# Editing a minibinder against a DUF6924 domain-containing protein

The target was a DUF6924 domain-containing protein from Actinomycetes, possibly a single domain of it.

Target sequence: MRALPAVTGHDEFDALVVRTDYDDDQAWQDVAAALMEPWGDNKQYEAHVHFMNDPAWAGATVDEVLTAVSAAEDLAVVFLADRTTMQAEYHALLAVTTLTREECEDDEDYEQLTEFGREFRTVAAGVHEVYANLSIGNLGFEEYAAWAHDDPEGIYRSFEQPTAER

Starting binder sequence: RRRSTLFEKLDGDLEEAKKTVRRMAFYEIYAVGGIPELVDLAEEYEEDGSEESLKKVVEYLRENREEILEKRDELFR

A model of the two together, with the target as the first chain:
């Protein structure tokens, strides 16, 4: 595995977004613009996001990203803007838990917390919702993953209009 | 996650509690919705960043624990 760039300049309140696909700069600009938009029912919340936008991340796997990020930051979740993000109409990002088995009481606890996997897709507004609530401990990653799982397209769409509740 | 870890973080070591309250104060305006008293306390903390202001947020959350947990379950499920 090649050396990955250091995570620098990250503010603890910013969601961390790692760009891993570099084939389409316009698609990335659209993704980044969506992530910088105000969010909430009335667009009342500022976007707080840190972009890792360096070609050295091109093609990095989820495990490689997690390893590099965990060495530098104590985050509950990391977001990837990968090839699927760039090519899909909704530009849904991949949310990835940083939970390890060592953090859990036992294997059963870990399996419950990862029941719906270690990843889910989210719209840009959901990045901010997910990061904020996981960071303070209001909600767990599994709850968002379950909501994405129940969506017909497998995407978490936001608190304001969660498909799973319908 | 089936359960909130918020109060576990508040009961942890002092630095973890401070870190959690800073995040709670920061995100309460954005994520948990308008509890007027908490919004006022969070704004005071945002203005001065003092331990005293942060302690007021922690005290409010602990004194209103059941209401906060019910609102979380109602609002974010």
């Amino acid at each position: 595995m090649r050396a990955l760039p250091a995570v620098t300049g990250h503010d603890e309140f910013d969601a961390l977004v790692v760009r891993t696909d570099y084939d389409d700069d316009q698609a990335w600009q659209d993704v980044a613009a969506a992530l910088m938009e105000p969010w909430g029912d009335n667009k009342q919340y500022e976007a707080h996001v840190h972009f890792m936008n360096d070609p050295a991340w091109a093609g990095a796997t989820v495990d490689e990203v997690l390893t590099a990020v965990s060495a530098a930051e104590d985050l509950a979740v990391v977001f990837l803007a990968d090839r699927t993000t760039m090519q899909a109409e909704y530009h849904a990002l991949l949310a990835v838990t940083t939970l390890t088995r060592e953090e859990c009481e036992d294997d059963e606890d870990y399996e419950q917390l990862t029941e719906f996997g270690r990843e889910f897709r989210t719209v840009a507004a959901g990045v901010h919702e997910v990061y904020a609530n996981l960071s303070i401990g209001n909600l767990g990653f599994e709850e968002y993953a379950a909501w994405a799982h129940d969506d017909p397209e497998g995407i978490y769409r936001s608190f304001e209009q969660p498909t799973a509740e319908r | 996650r089936r359960r909130s870890t918020l109060f576990e973080k508040l009961d942890g070591d002092l630095e973890e509690a401070k870190k959690t309250v800073r995040r709670m104060a920061f995100y309460e305006i954005y994520a948990v919705g308008g509890i007027p008293e908490l919004v006022d306390l969070a704004e005071e903390y945002e203005e001065d960043g003092s331990e005293e202001s942060l302690k007021k947020v922690v005290e409010y959350l602990r004194e209103n624990r059941e209401e906060i947990l019910e609102k979380r379950d109602e609002l974010f499920r």

All structures were predicted, and every binding outcome was computed from their interfaces rather than measured.

## p.Tyr30Phe/p.Arg72Tyr

Binder Tyr30, in a loop, lay against target Trp39 and Tyr45 and hydrogen-bonded to Tyr45 through its backbone. Binder Arg72, in helix 4, touched target Asn138 and bonded to its backbone. The double edit compromised predicted affinity and was dropped. The mutant could not be placed reliably on the target, so contacts offered no explanation, and neither edit could be singled out.

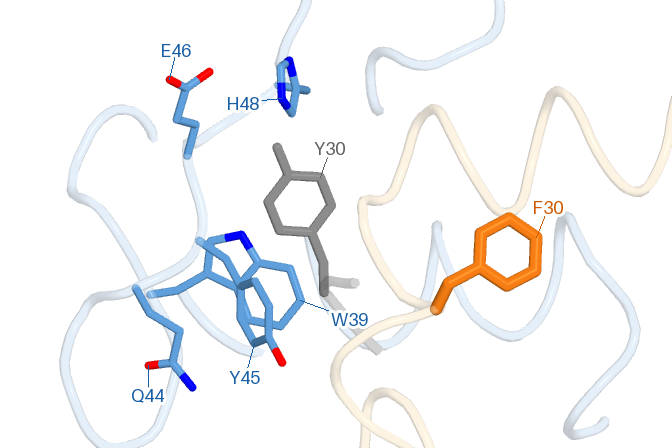
Binder p.Tyr30Phe laid onto the parent pose, with the old side chain gray, the new one orange, and target residues including Trp39 and Tyr45 blue. Each close-up shows one of several predicted models, with close polar atoms joined by dashes; the description keeps to bonds found in a majority of the models.

## p.Tyr27Phe/p.Phe76Leu

Binder Tyr27, in helix 2, touched target Phe13, Ala132 and Ile136 and hydrogen-bonded to the Phe13 backbone. Binder Phe76, in helix 4, rested on target Leu139 and Phe159. Together the edits were predicted to be neutral for binding, and the parent sequence stayed. Phe27, lacking the hydroxyl, kept only the Ala132 contact, while Leu76 met target Asn138. The tyrosine's hydrogen bond appeared dispensable in this setting.

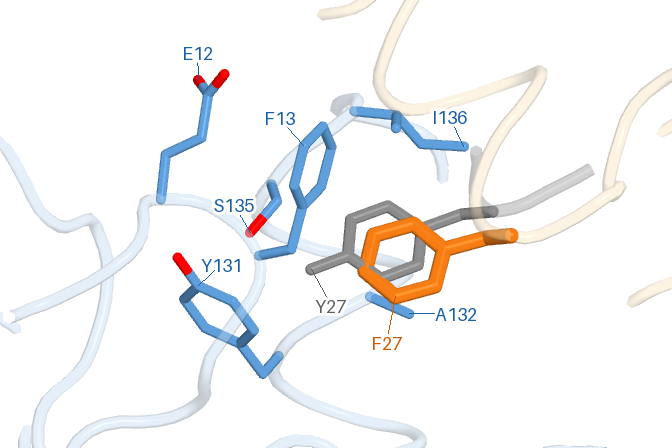
Binder p.Tyr27Phe with target Phe13, Ala132 and Ile136.

## p.Phe76Leu

This mutant changed only binder Phe76, the ring against target Leu139 and Phe159. The modelled complex seemed about as tightly bound, and the edit was not kept. Leu76 only grazed target Asn133, the binder shifted, and its Ser4 and Thr5 lost their hydrogen bonds to the target Gly137 backbone. The starting design apparently did not depend on this ring.

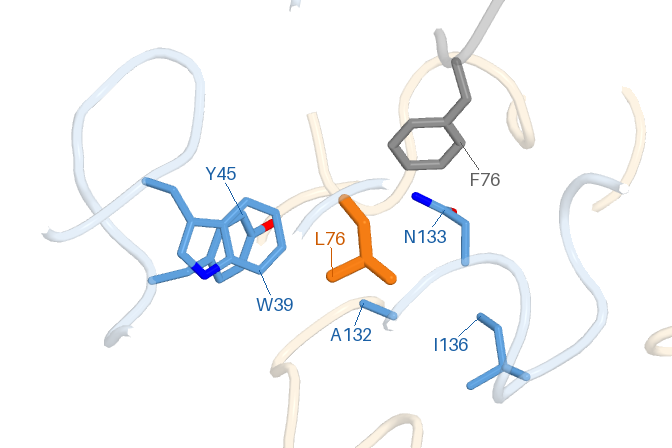
Binder p.Phe76Leu near target Ala132, Asn133 and Ile136, with the parent laid onto the new pose.

## p.Phe26Asp

Binder Phe26, in helix 2, sat against target Phe13 and His48. The mutant showed a predicted affinity loss and was discarded. No dependable bound arrangement emerged. A short, charged aspartate would plausibly cover those rings poorly and be costly to strip of water.

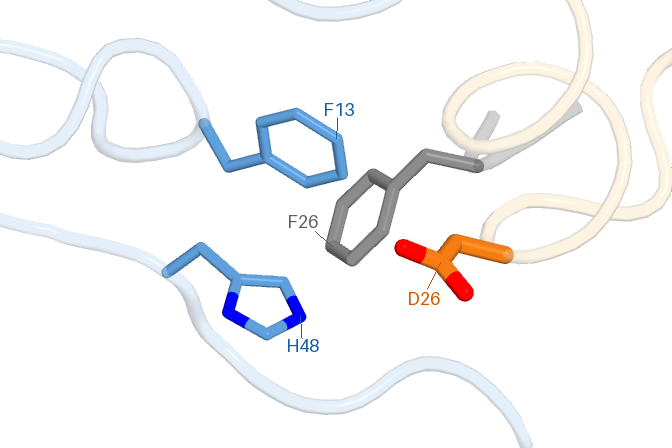
Binder p.Phe26Asp with target Phe13 and His48.

## p.Leu6Asn

Binder Leu6, in helix 1, shared a backbone-to-backbone hydrogen bond with target Gly137. The edit weakened computed affinity and was set aside. The mutant's position on the target was uncertain. Asparagine has the same backbone groups, so the cause may have been indirect, such as its lower tendency to form helix or its poorer nonpolar packing.

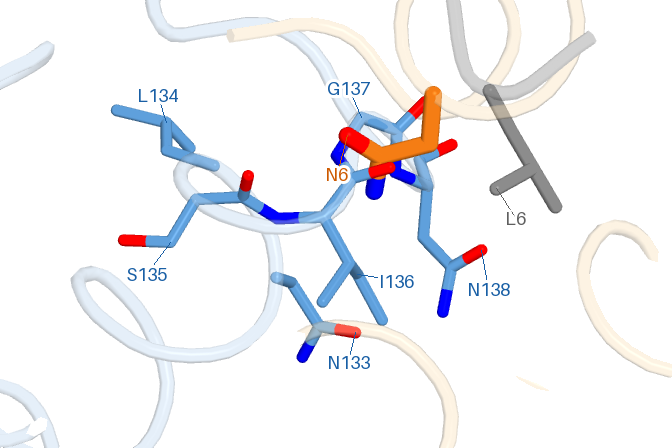
Binder p.Leu6Asn laid onto the parent pose beside target Ile136, Gly137 and Asn138.

## p.Arg72Gln/p.Arg77Asn

Binder Arg72 bonded to the target Asn138 backbone, while the terminal Arg77 had no persistent partner. Applied to this binder, the edits were predicted to be neutral, and neither was retained. In a shifted pose, Gln72 hydrogen-bonded to Asn138, Asn77 stayed unengaged, and binder Ile29 reached target Ile136. Glutamine may have stood in for arginine as a hydrogen-bonding partner.

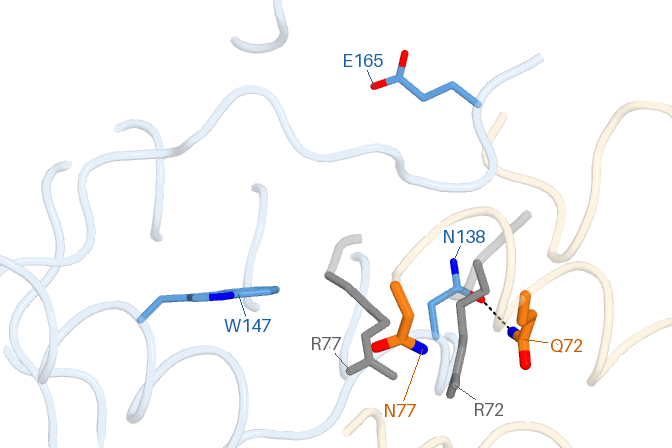
Binder p.Arg72Gln/p.Arg77Asn with target Asn138, Trp147 and Glu165.

## p.Arg77Phe

The binder's last residue, Arg77, which made no lasting target contact, became phenylalanine. The predicted complex seemed just as tightly bound, so the parent sequence stood. Phe77 settled against target Trp39, Tyr45, Ala132 and Asn133. Binder Arg23 gained a hydrogen bond to target Ser135, but binder Tyr27 stopped packing against target Phe13. Gains and losses may have cancelled, and pinning down a free terminus has its own cost.

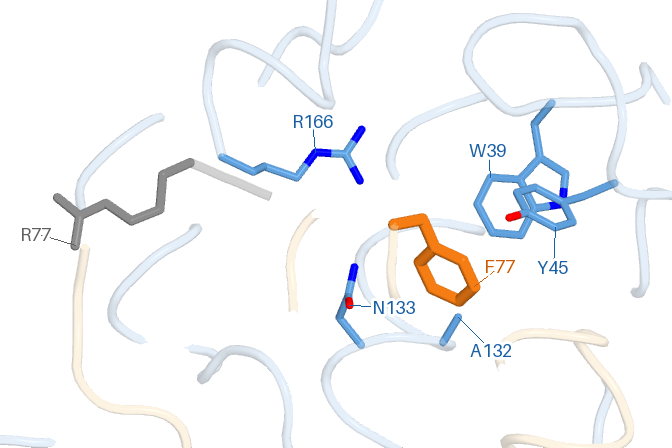
Binder p.Arg77Phe near target Trp39, Tyr45, Ala132 and Asn133, with the parent laid onto the new pose.

## p.Arg3His

Binder Arg3, in the N-terminal loop, only brushed target Asp109. The mutant gave a predicted affinity gain and became the parent sequence. His3 nestled against target Ala76 and Leu99 and hydrogen-bonded to Thr98 and the Leu99 backbone. The pose shifted, and binder Arg2 formed a salt bridge with target Asp74 and touched Leu75, while binder Ser4 and Thr5 lost their bonds to target Gly137. A compact ring able both to pack and to hydrogen-bond probably suited this partly polar patch.

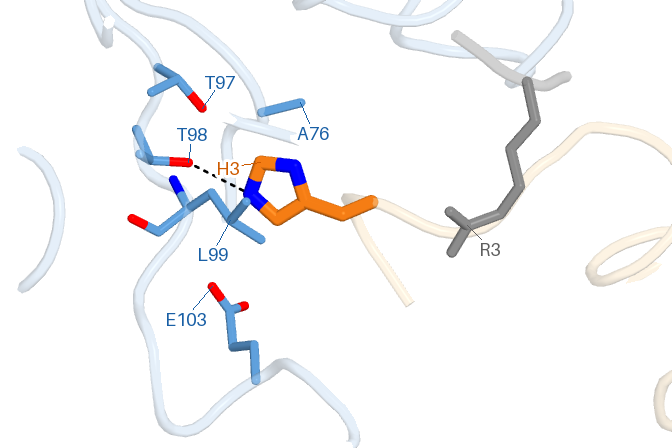
Binder p.Arg3His near target Ala76, Thr98 and Leu99, with the previous parent laid onto the new pose.

## p.Arg72Tyr/p.Phe76Leu

In the new parent sequence, binder Arg72 still bonded to the target Asn138 backbone, and binder Phe76 skimmed Asn133 and Asn138. The pair of edits was predicted to be strongly detrimental and was rejected. Tyr72 scarcely reached Asn138, although Leu76 packed against Asn133 and Asn138. The binder moved, its Thr5 and Lys9 engaging target Gly137 as its Arg2 left target Asp74 and Leu75. Changes in helix 4 may thus have unseated the N-terminal anchor, but their separate shares were unresolved.

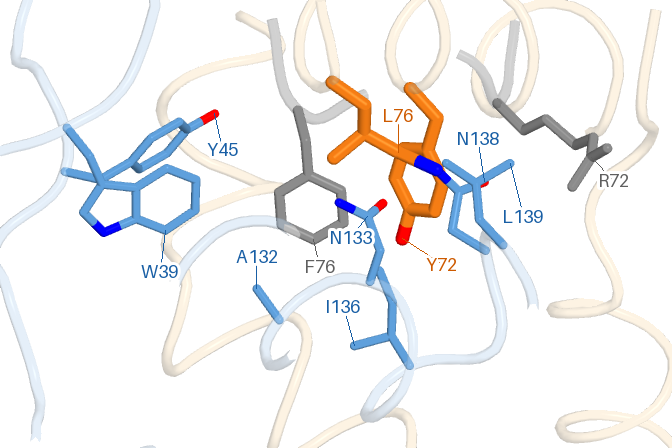
Binder p.Arg72Tyr/p.Phe76Leu with target Asn133, Asn138 and Leu139.

## p.Arg23Lys/p.Glu28Ser

Binder Arg23, in helix 2, formed a salt bridge with target Glu12 and touched Phe13 and Ser135. Binder Glu28, in the following loop, grazed target Tyr45. With these edits the modelled complex seemed more tightly bound, and both were carried forward. Lys23 kept the packing but not the salt bridge, Ser28 still grazed Tyr45, and binder Tyr30 gained a hydrogen bond to target Asn138. The loop may have settled more favorably, though neither edit could be credited alone.

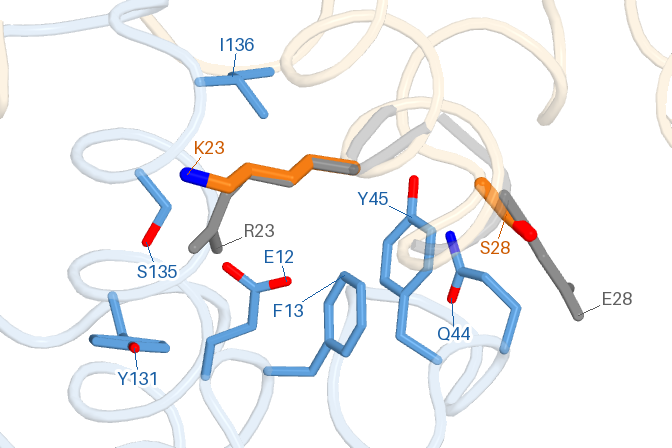
Binder p.Arg23Lys/p.Glu28Ser with target Glu12, Phe13, Tyr45 and Ser135.

## p.Tyr30Arg

Binder Tyr30, now hydrogen-bonded to target Asn138, became arginine. The result was a large predicted affinity loss, and tyrosine was retained. Arg30 formed a salt bridge with target Asp41, and binder Ala31 met target Ile136. However, binder Tyr27 and Val32 lost their packing against target Phe13 and Gln44, respectively. The new charge pair may have drawn the loop away from a better arrangement.

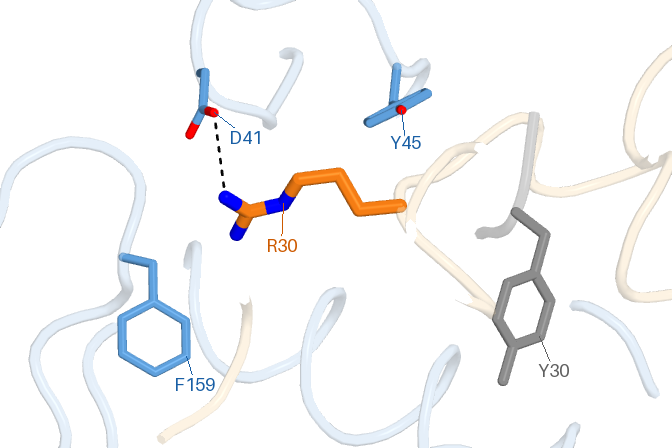
Binder p.Tyr30Arg near target Asp41, Tyr45 and Phe159, with the parent laid onto the new pose.

## p.Glu46Leu

Binder Glu46, in helix 3, had no consistent contact with the target. The edit boosted predicted affinity and joined the parent sequence. Leu46 also stayed off the interface, but binder Arg22 gained packing against target Phe13, and binder Lys23 hydrogen-bonded to target Ser135 and the Glu12 backbone. No direct contact explained the gain. Leucine may have steadied the binder's fold and thereby positioned helix 2.

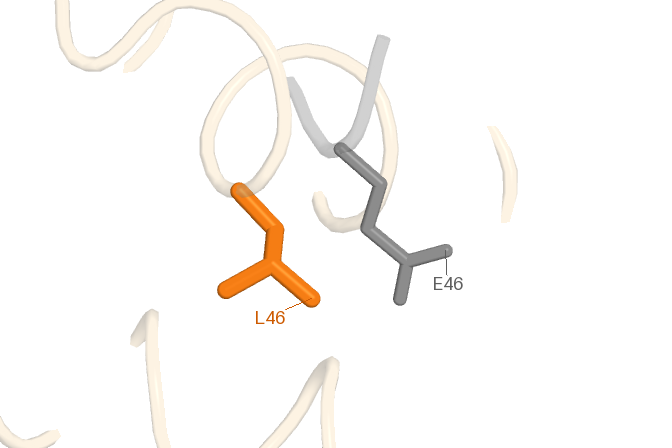
Binder p.Glu46Leu, with the previous parent laid onto the new pose and no target residue close enough to draw.

## p.Phe76Tyr

Binder Phe76 now lay against target Glu129, Asn133 and Phe159. Adding a hydroxyl was predicted to be detrimental to binding, and the edit was dropped. Tyr76 hydrogen-bonded to Asn133 and touched target Leu139, Trp147 and Phe159. Binder Tyr30 traded its bond to target Asn138 for packing against Trp39, Tyr45 and Ala132, while binder Ile29 lost its contacts with Tyr45 and Ala132. Accommodating the hydroxyl apparently cost more in that loop than it returned locally.

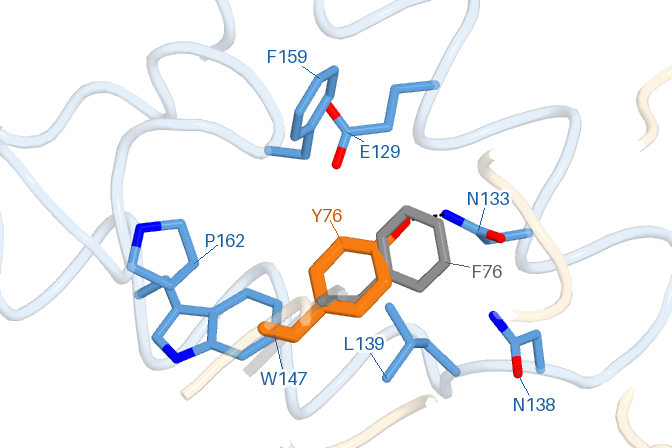
Binder p.Phe76Tyr near target Asn133, Leu139, Trp147 and Phe159, with the parent laid onto the new pose.

## p.Tyr30Arg in the Leu46 background

Arginine again replaced binder Tyr30, which still bonded to target Asn138. The mutant was predicted to be far more loosely bound and was not kept. This time Arg30 lay against target Phe159 and formed a salt bridge with Glu160, and binder Ala31 engaged Asn138. Binder Val32 left target Gln44, and binder Arg77 lost its contact with target Leu139 and its salt bridge to Glu143. In both backgrounds, arginine seemed to find an acid at the expense of surrounding contacts.

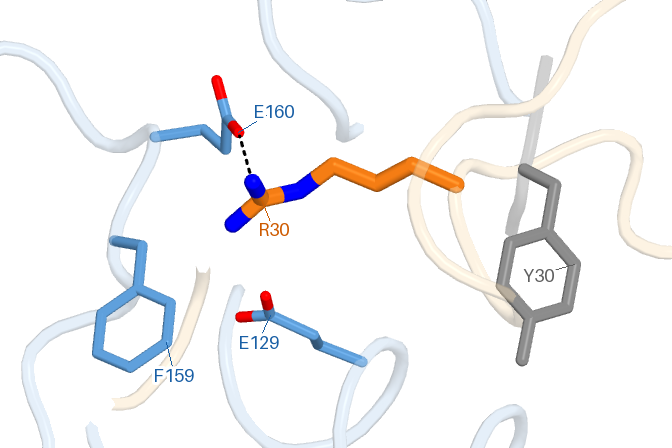
Binder p.Tyr30Arg near target Glu129, Phe159 and Glu160, with the parent laid onto the new pose.

## p.Phe76Leu in the Leu46 background

Leucine replaced the binder Phe76 ring that met target Glu129, Asn133 and Phe159. Predicted affinity fell sharply, and the parent sequence stayed. Leu76 sat instead against target Leu139, Glu143 and Trp147. Binder Ile29 and Tyr30 gained packing around target Tyr45, but binder Arg22 and Tyr27 lost theirs against target Phe13, and binder Arg2 lost its bond to the target Leu75 backbone. The same edit had been neutral in the starting design, suggesting that the ring mattered once the binder had been reseated.

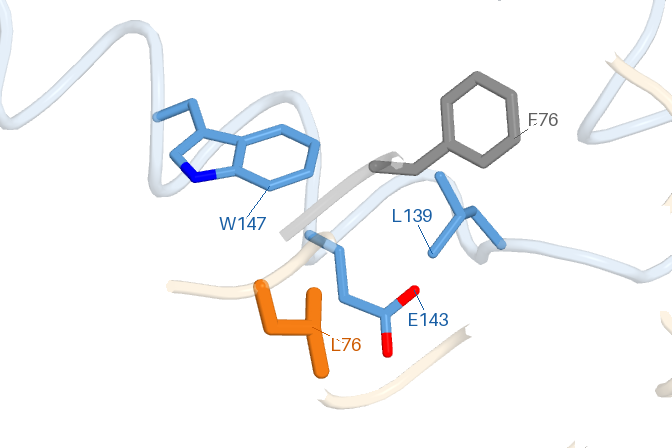
Binder p.Phe76Leu near target Leu139, Glu143 and Trp147, with the parent laid onto the new pose.

## p.His3Ile

Binder His3 touched target Ala76 and Leu99 and hydrogen-bonded to Thr98 and the Leu99 backbone. The edit severely compromised computed affinity and was discarded. Ile3 made only glancing contacts between target Asn138 and Glu143. Binder Arg2 lost target Asp74 and Leu75, while binder Ser4 and Thr5 returned to target Gly137. Isoleucine's side chain cannot hydrogen-bond, so histidine's polar ring had probably held the terminus in place.

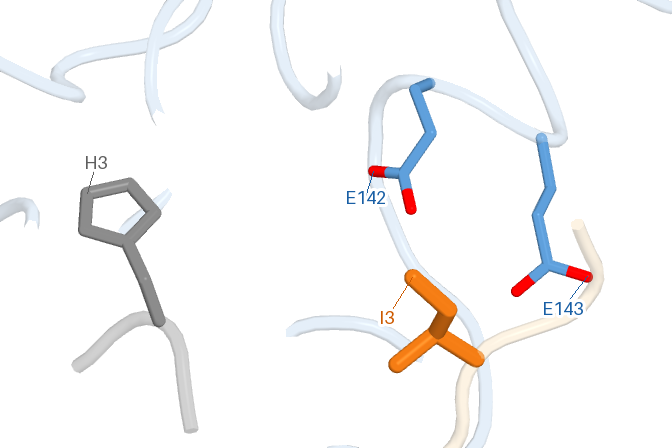
Binder p.His3Ile near target Glu142 and Glu143, with the parent laid onto the new pose.

## The final design and what the predictions favored

The best design carried p.Arg3His/p.Arg23Lys/p.Glu28Ser/p.Glu46Leu. Its interface was confidently modelled, and it was predicted to bind far better than the start.

Final binder sequence: RRHSTLFEKLDGDLEEAKKTVRKMAFYSIYAVGGIPELVDLAEEYLEDGSEESLKKVVEYLRENREEILEKRDELFR

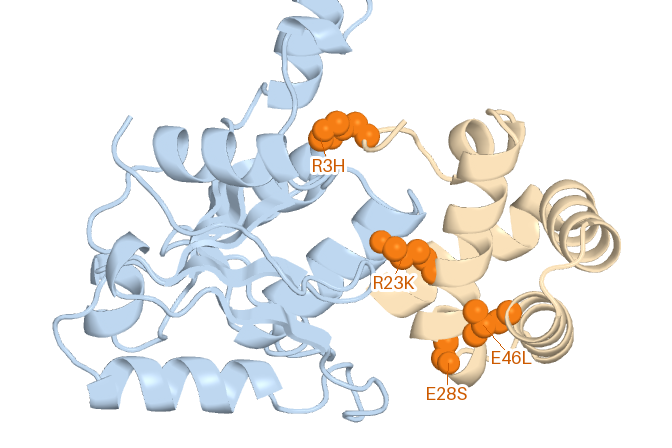
The whole final complex, with the target pale blue, the binder pale orange, and side chains that differ from the start as orange spheres.

The predictions favored histidine at binder position 3, packing and hydrogen-bonding around target Thr98 and Leu99, with binder Arg2 pairing with target Asp74 and Glu103. They preferred leucine to asparagine at binder position 6, beside target Gly137. Binder helix 2 surrounded target Phe13 with aromatic Phe26 and Tyr27, while its Arg22 and Lys23 engaged target Glu12. Lys23 was tested only together with Ser28, and Leu46 helped from outside the interface.

Target Asn138 was best served by hydrogen bonds from binder Tyr30 and Arg72, although glutamine at 72 was tolerated in an early double mutant. The final pose favored phenylalanine at binder position 76, against target Glu129, Asn133 and Phe159, with binder Arg77 reaching target Glu143.

The predictions argued against isoleucine at binder position 3, aspartate at 26, arginine at 30 and, in the final pose, leucine or tyrosine at 76. Both double mutants containing Tyr72 also fared worse. A new salt bridge or hydrogen bond was not enough to improve predicted binding when established contacts elsewhere gave way.